# Substitutions at the interface between a nanobody and a bacterial DNA polymerase beta subunit

The surface that the nanobody covers on this bacterial DNA polymerase beta subunit spans helices, strands and connecting loops. It combines a cluster of aliphatic and aromatic side chains with several aspartates and arginines. All complex structures here are predictions, and every effect on binding is computed from them rather than measured.

The target sequence, which may represent a single domain, is: MPARIQPDKQRLNDFCRRYHIRRLAVSGSIVRGDFRPESDVDVLIEFDPDHRPGMVGLQEIEEGLSGFYDGHRIDLLNPKYLNPRLRDRLLRDAEVVFAER

The starting nanobody is: QVQLQESGGGLVQAGGSLRLTCALSERNLFMKALGWFRQPPGKEREFVASLRLRDGSTHYTDSVKGRFTISRDNAENTLYLQMNSLKTEDTAVYYCAANFTRSVTREEFYDYWGQGTQVTVSS

This is the structural model for those sequences.
Amino acid sequence: MPARIQPDKQRLNDFCRRYHIRRLAVSGSIVRGDFRPESDVDVLIEFDPDHRPGMVGLQEIEEGLSGFYDGHRIDLLNPKYLNPRLRDRLLRDAEVVFAER
Amino acid sequence: QVQLQESGGGLVQAGGSLRLTCALSERNLFMKALGWFRQPPGKEREFVASLRLRDGSTHYTDSVKGRFTISRDNAENTLYLQMNSLKTEDTAVYYCAANFTRSVTREEFYDYWGQGTQVTVSS
């Protein structure tokens, strides 16, 4: 199994707190080990209650996370908008990389 | 909650044209794609067309390629399906739907649906 991209934990934590992110998980090929140079990184993102990011905020988050994952394009998924069956499947297979305590 | 409402259906002669409209209740920054599906009488609902919001790319089922065009108006938060050269087999209830994941053709990845609009193509 090839090595997976593992961002600096402290820098990622600081980033998530700055952008009001409560929980961040990665899924898809990056977790399964069939990740390729052209692959997008699928990111399940949950924000603090009552936080509603705008377009600029989401762009900054995508760009910042791309920097943590070797410049790969980030595909942000918000579990809030997914049907329960799909949400549960995606979260079950995802690796949590940040969670607020 | 994203709510979707179709309009523009009706009765049309074979060879004619219709334009379907789908009004979305709000802009959602996590929405990835919009699509059209149809349910012919007595058959399962099937994929017709989709539009990916990130880059505007489109995908069509083979039976409608060259005859149908999916498009949207960003300012009006509206999705369209232009249907030309209609055939009797295009008769169906047409649904618009919104997708919050990367897969754009499969019904199971569409989370929000309209009520449907009837299109009837007479010979």

Numbering runs sequentially along each chain and follows no antibody scheme. Initially, the binder's CDR1 loop places Leu29 and Phe30 against the hydrophobic cluster and pairs Lys32 with target Asp75, while CDR3 reaches target Asp42 and the stretch from Tyr81 to Leu86. Each mutant is compared with the parent sequence, meaning the best design so far, and its substitutions are carried forward only if it improves on that parent.

## CDR1 and the hydrophobic cluster

The substitution p.Leu29Lys has a strongly negative predicted effect. Binder Leu29 rests against target Gly54, Met55 and Leu58, where a charged amine would probably be costly to bury. The mutant cannot be placed reliably on the target, so its contacts are unknown.

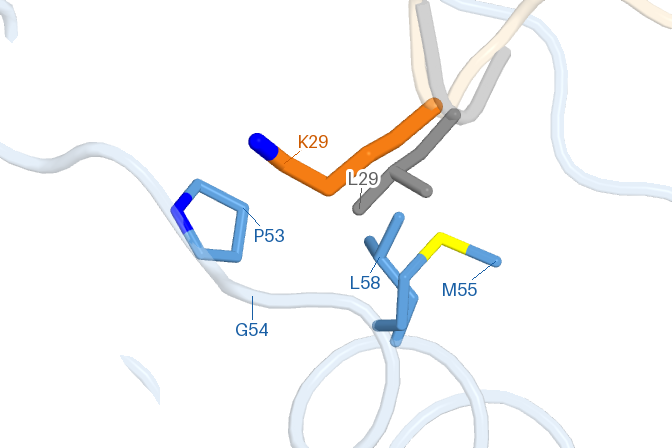
The p.Leu29Lys site, with the old side chain in gray, the new one in orange, and target Pro53, Gly54, Met55 and Leu58 in blue. Only one of the repeated predictions is pictured each time, with dashes for its possible hydrogen bonds; the discussion ignores those that don't recur across predictions.

Combining p.Asn28Arg, p.Phe109Trp and p.Tyr112Phe gives a much poorer predicted binder. In the parent sequence, Asn28 and Tyr112 lie against target Tyr81, and Phe109 against target Leu86. Two of the replacements add bulk, but without a dependable model of the complex the loss cannot be traced to any one.

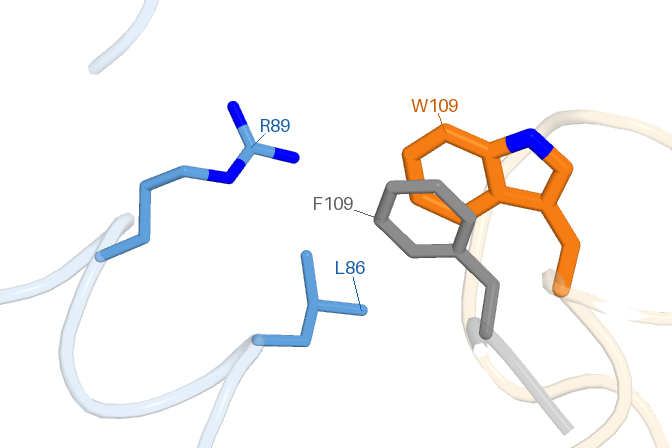
The p.Phe109Trp substitution beside target Leu86 and Arg89.

With p.Asn28Pro, p.Leu29Gly and p.Arg106Asn, the predicted effect is negative. Binder Pro28 still meets target Tyr81, and position 106 has no stable contact in either form. Gly29, however, only grazes target Met55 and Leu58. Lost hydrophobic packing may therefore outweigh gains elsewhere, which include a salt bridge from binder Arg102 to target Asp75.

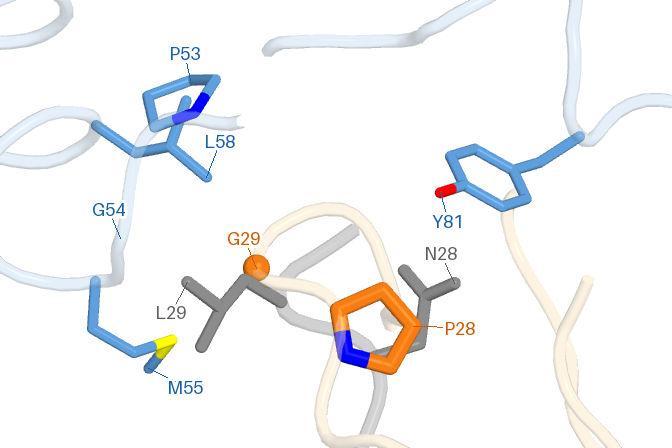
The p.Leu29Gly and p.Asn28Pro sites with target Met55, Leu58 and Tyr81.

The mutant carrying p.Phe30Trp, p.Ser103Arg and p.Thr105Leu is a better predicted binder and becomes the parent sequence. Trp30 keeps the phenylalanine's contacts with target Ile45, Phe47, Leu58, Asn78 and Tyr81, and its larger ring also reaches Leu76 and Leu77. Binder Arg103 forms a salt bridge with target Asp42 as Arg102 gives up its own, while position 105 stays out of steady contact. Fuller packing and the new ion pair are both plausible contributors, although neither is tested alone.

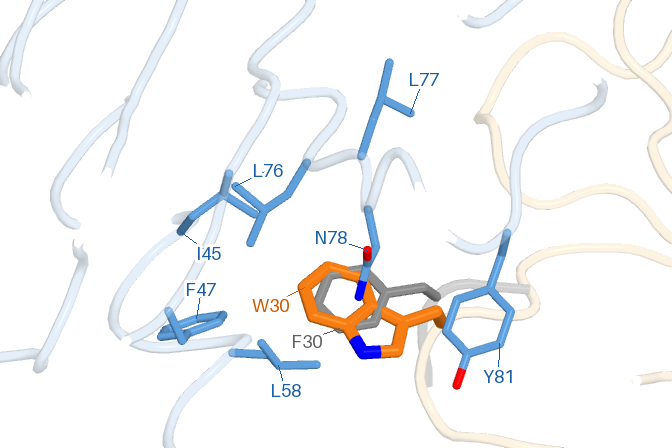
The p.Phe30Trp substitution among target Ile45, Phe47, Leu58, Leu76, Leu77, Asn78 and Tyr81.

On its own, p.Asn28Phe yields a much poorer predicted binder. Both side chains lie against target Tyr81, so the contacts do not explain the loss. An aromatic neighbour on the target is evidently no guarantee that adding a ring will help.

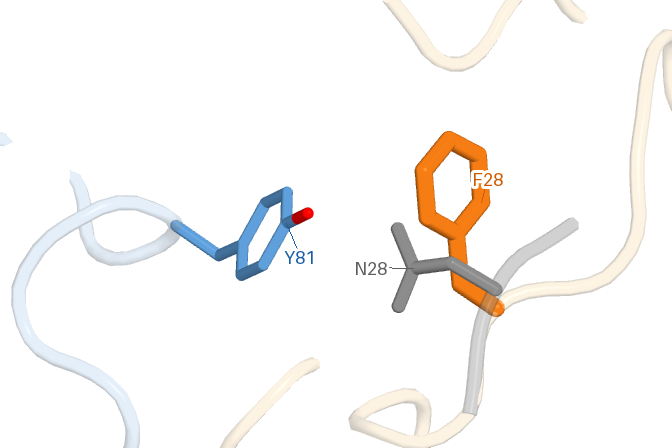
The p.Asn28Phe substitution next to target Tyr81.

## The cluster and its polar borders

Together, p.Arg102Glu, p.Tyr110Pro and p.Asp111Asn have a strongly negative predicted effect. Binder position 102 loses its salt bridge with target Asp40 and brings a negative charge close to target Asp75. Pro110 loses the backbone hydrogen bond to target Asn83, and Asn111 touches that residue without the aspartate's hydrogen bonds. Charge repulsion and lost hydrogen bonding may both contribute.

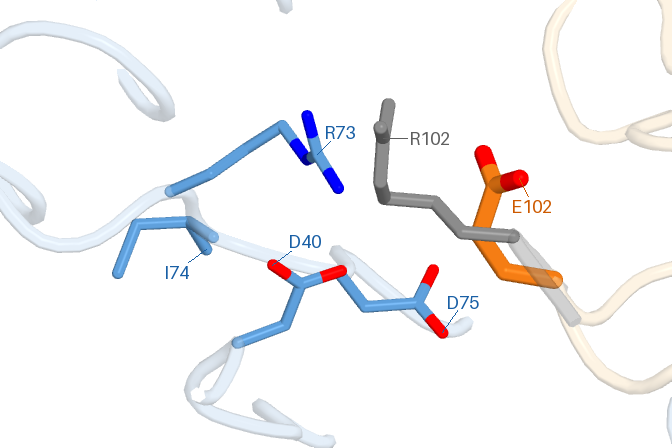
The p.Arg102Glu site with target Asp40, Arg73, Ile74 and Asp75.

The p.Trp30Leu mutant is a much poorer predicted binder, and no reliable arrangement of the complex emerges. Leucine is hydrophobic but probably too small to cover the surface that the indole spans, from target Ile45 and Phe47 to Tyr81.

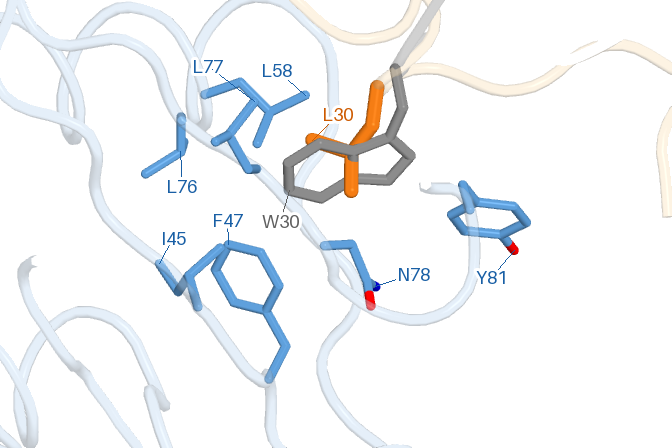
The p.Trp30Leu substitution among target Ile45, Phe47, Leu58, Leu76 and Tyr81.

For p.Leu29Tyr, p.Arg54Lys and p.Phe109Tyr, the predicted effect is strongly negative. Binder Tyr29 lies against target Met55 and Leu58 and donates a hydrogen bond to Glu62, but Lys54 loses the salt bridge that the parent's Arg54 makes with that glutamate. Tyr109 only brushes target Leu86 and Arg89. The new hydrogen bond apparently fails to offset the other changes.

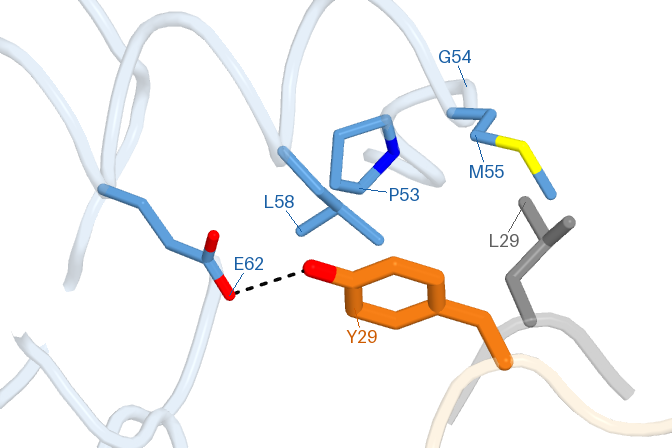
The p.Leu29Tyr substitution beside target Gly54, Met55, Leu58 and Glu62.

Introducing p.Trp30Asn produces a much poorer predicted binder, whose position on the target is uncertain. A small amide is a poor match for target Ile45, Phe47 and Leu58. Taken with the leucine result, this suggests that binder position 30 needs a broad aromatic face.

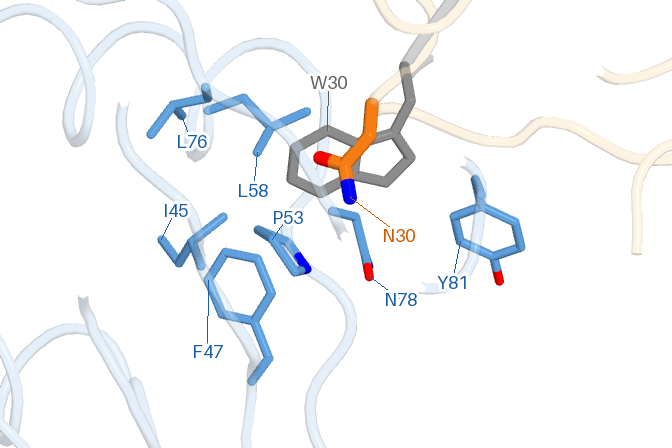
The p.Trp30Asn site with target Ile45, Phe47, Leu58, Leu76 and Tyr81.

## The strand aspartates and the surface around target Tyr81

The predicted effect of p.Arg103Tyr is neutral, and the parent sequence is retained. The salt bridge with target Asp42 gives way to hydrogen bonds with Asp42 and the Ile30 backbone, plus packing against target Ile30, Val31 and Asp42. The binder shifts, and its Arg102 pairs with Asp42 instead, so the gains and losses may roughly cancel.

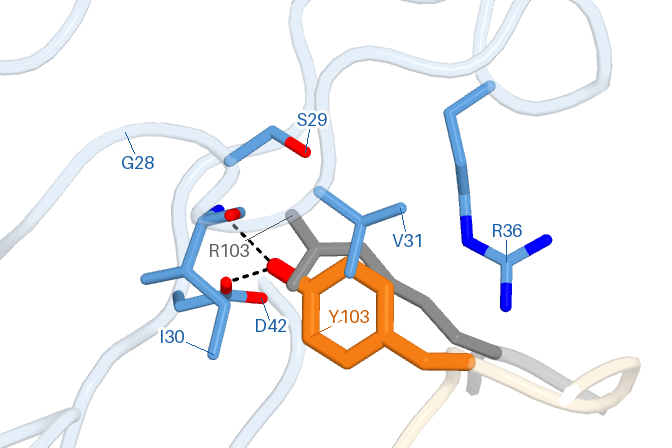
The p.Arg103Tyr substitution near target Ile30, Val31 and Asp42.

The single substitution p.Lys32Gln gives a poorer predicted binder. Glutamine preserves the hydrogen bond to the backbone of target Leu76, but replaces the salt bridge to Asp75 with a hydrogen bond. This points to a role for the positive charge, although binder Glu108 also loses its links to target Asn83 and Arg89.

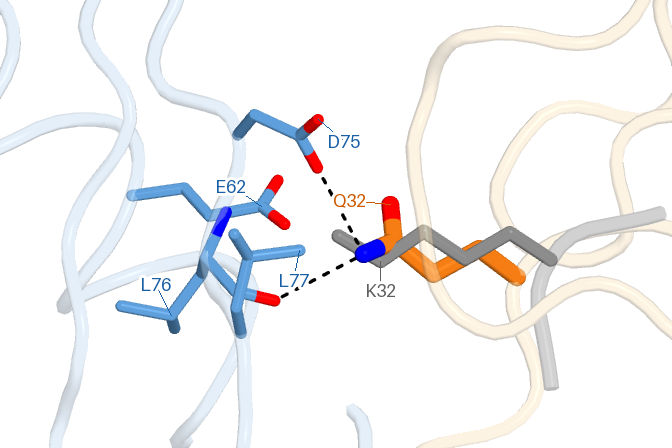
The p.Lys32Gln site with target Glu62, Asp75, Leu76 and Leu77.

With p.Tyr112Leu, predicted binding is essentially unchanged, and the parent sequence stands. Tyr112 only skims target Lys80 and Tyr81 in this parent, and leucine makes no lasting contact, so there is probably little to lose.

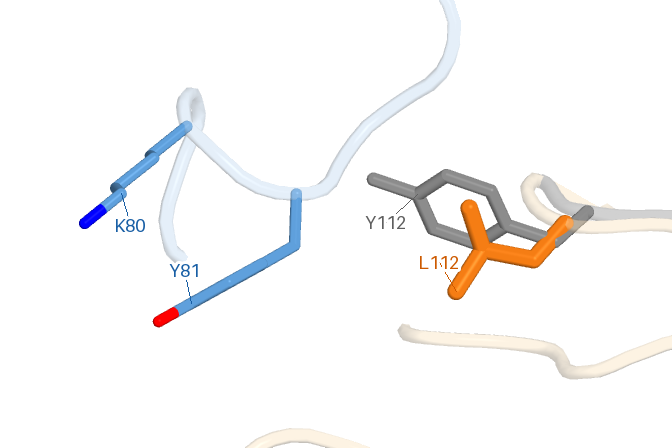
The p.Tyr112Leu substitution beside target Lys80 and Tyr81.

The combination of p.Asn28Gly, p.Leu29Val and p.Arg102Gln has a strongly negative predicted effect. Binder Gly28 loses contact with target Tyr81, whereas Val29 covers target Gly54, Met55 and Leu58. Gln102 keeps the backbone hydrogen bond to target Asp75 but no longer engages Asp40 or Arg73. Lost packing and a more flexible CDR1 are possible causes that this mutant cannot separate.

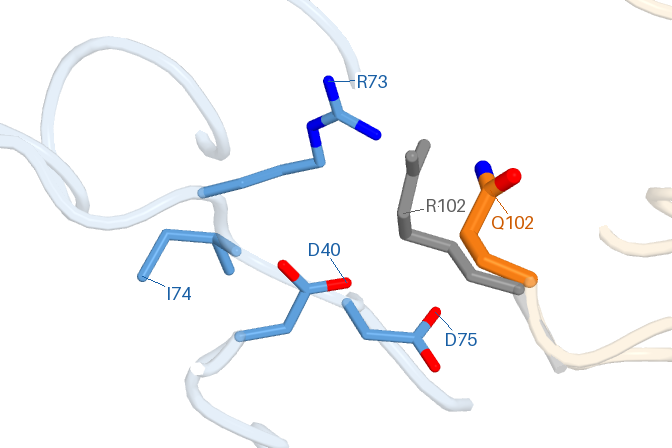
The p.Arg102Gln substitution near target Asp40, Arg73, Ile74 and Asp75.

A mutant bearing p.Asn28Pro, p.Lys32Arg and p.Phe109Trp is a much poorer predicted binder. The original residues contact target Tyr81, Asp75 and Leu86, respectively. Arginine conserves the charge at position 32, but the modelled complex is too uncertain to show whether it fits or which substitution does the harm.

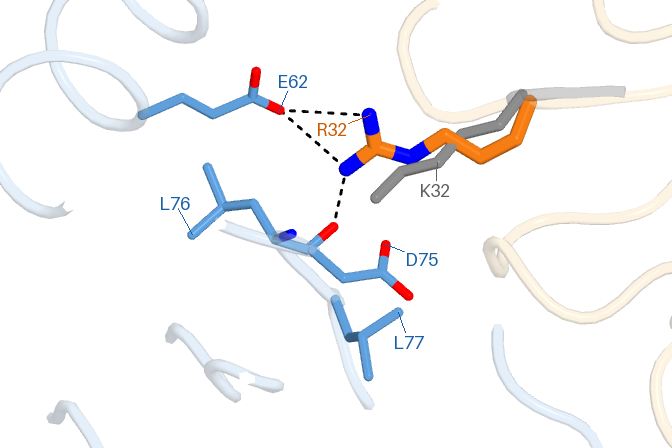
The p.Lys32Arg site with target Glu62, Asp75, Leu76 and Leu77.

## CDR3 and the target from Arg73 to Arg89

For p.Glu108Asn, the predicted effect is negative. The backbone hydrogen bond to target Asn83 survives, but the neutral amide cannot form the salt bridge with target Arg89. That ion pair is the likely advantage of glutamate.

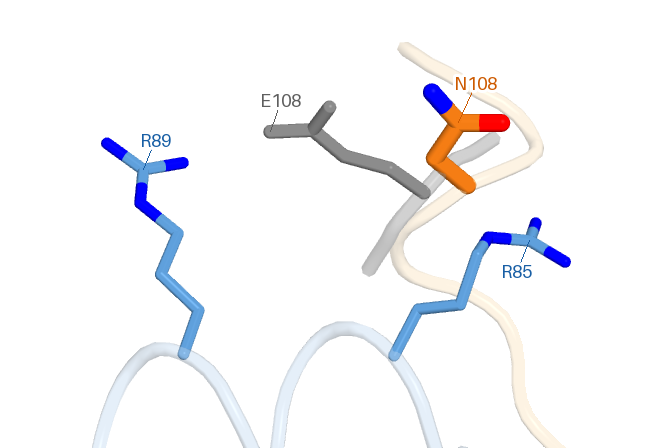
The p.Glu108Asn substitution beside target Arg85 and Arg89.

The p.Asp111Ser mutant is a much better predicted binder and becomes the parent sequence. Aspartate lies against target Tyr81 and Leu82 and forms hydrogen bonds with Asn83, whereas serine bonds to the backbones of both Tyr81 and Asn83. A small hydroxyl can both donate and accept, and may suit this backbone without the cost of burying a charge. The gain comes even though binder Glu108 loses its bond to target Asn83 and Phe109 loosens against target Leu86.

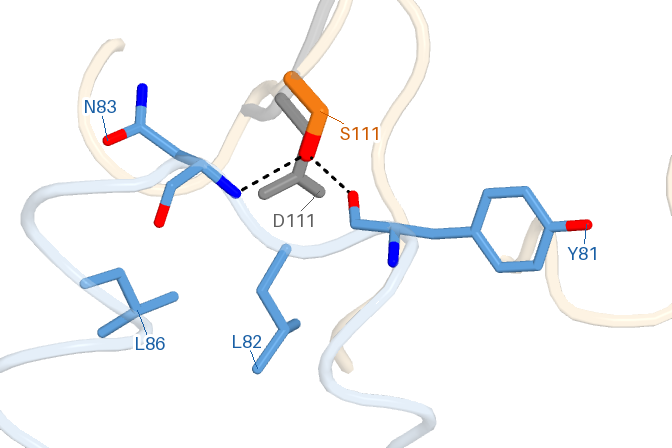
The p.Asp111Ser site with target Tyr81, Leu82, Asn83 and Leu86.

Adding p.Asn99Ser, p.Arg102Leu and p.Phe109Asp has a positive predicted effect, and all three are kept. Binder Leu102 retains packing against target Arg73 and Asp75 and the backbone hydrogen bond to Asp75. It gives up the salt bridge with target Asp40 but removes a like charge beside Arg73, possibly a useful trade, although binder Arg52 now approaches that arginine. Position 99 has no stable contact, and position 109 only grazes target Leu86 before and after. Binder Thr101 gains a hydrogen bond to target Asp75 and exchanges packing on Leu77 for Leu86. No single substitution can be credited.

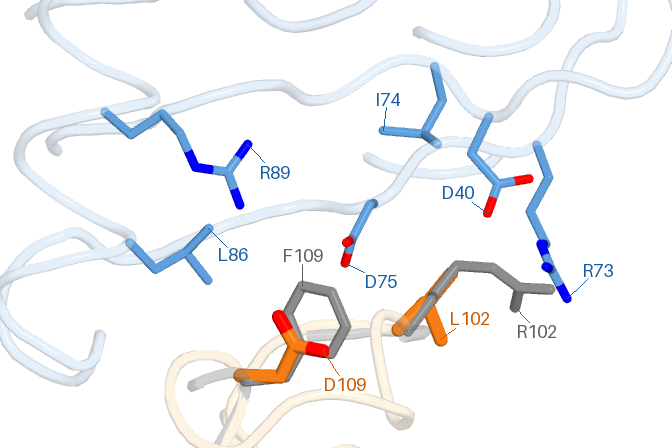
The p.Arg102Leu and p.Phe109Asp sites with target Asp40, Arg73, Asp75, Leu86 and Arg89.

## The interface as a whole

The best design carries p.Phe30Trp, p.Asn99Ser, p.Arg102Leu, p.Ser103Arg, p.Thr105Leu, p.Phe109Asp and p.Asp111Ser. It is a much better predicted binder than the starting nanobody, and its interface is modelled with confidence.

Its sequence is: QVQLQESGGGLVQAGGSLRLTCALSERNLWMKALGWFRQPPGKEREFVASLRLRDGSTHYTDSVKGRFTISRDNAENTLYLQMNSLKTEDTAVYYCAASFTLRVLREEDYSYWGQGTQVTVSS

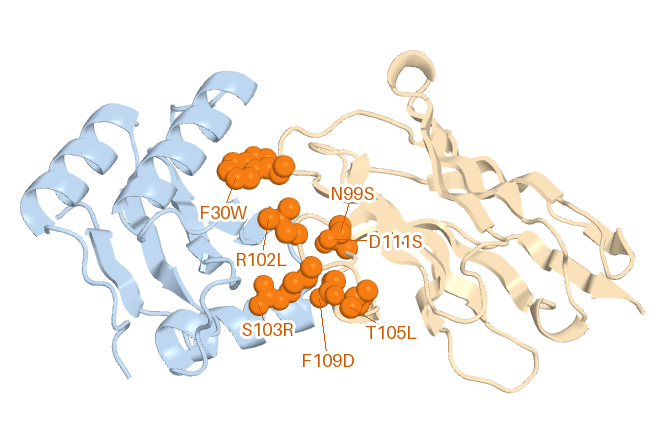
The final complex, with the target in pale blue, the binder in pale orange, and side chains that differ from the start as orange spheres.

In CDR1, the predictions favor a large aromatic residue at position 30 to cover the hydrophobic cluster, flanked by Asn28 and a nonpolar Leu29, with Lys32 supplying a positive charge for target Asp75. In CDR3, they favor an acidic residue at 108 opposite target Arg89 and a small hydroxyl at 111 against the backbone of target Tyr81 and Asn83. Binder position 102 accommodates leucine, 103 accepts arginine or tyrosine, and 112 accepts tyrosine or leucine.

The predictions argue against shrinking binder position 30, placing lysine at 29 or phenylalanine at 28, and neutralizing 32 or 108. On the weaker evidence of combined substitutions, they also disfavor glycine at 29, proline at 110, and an acidic side chain at 102 beside target Asp75.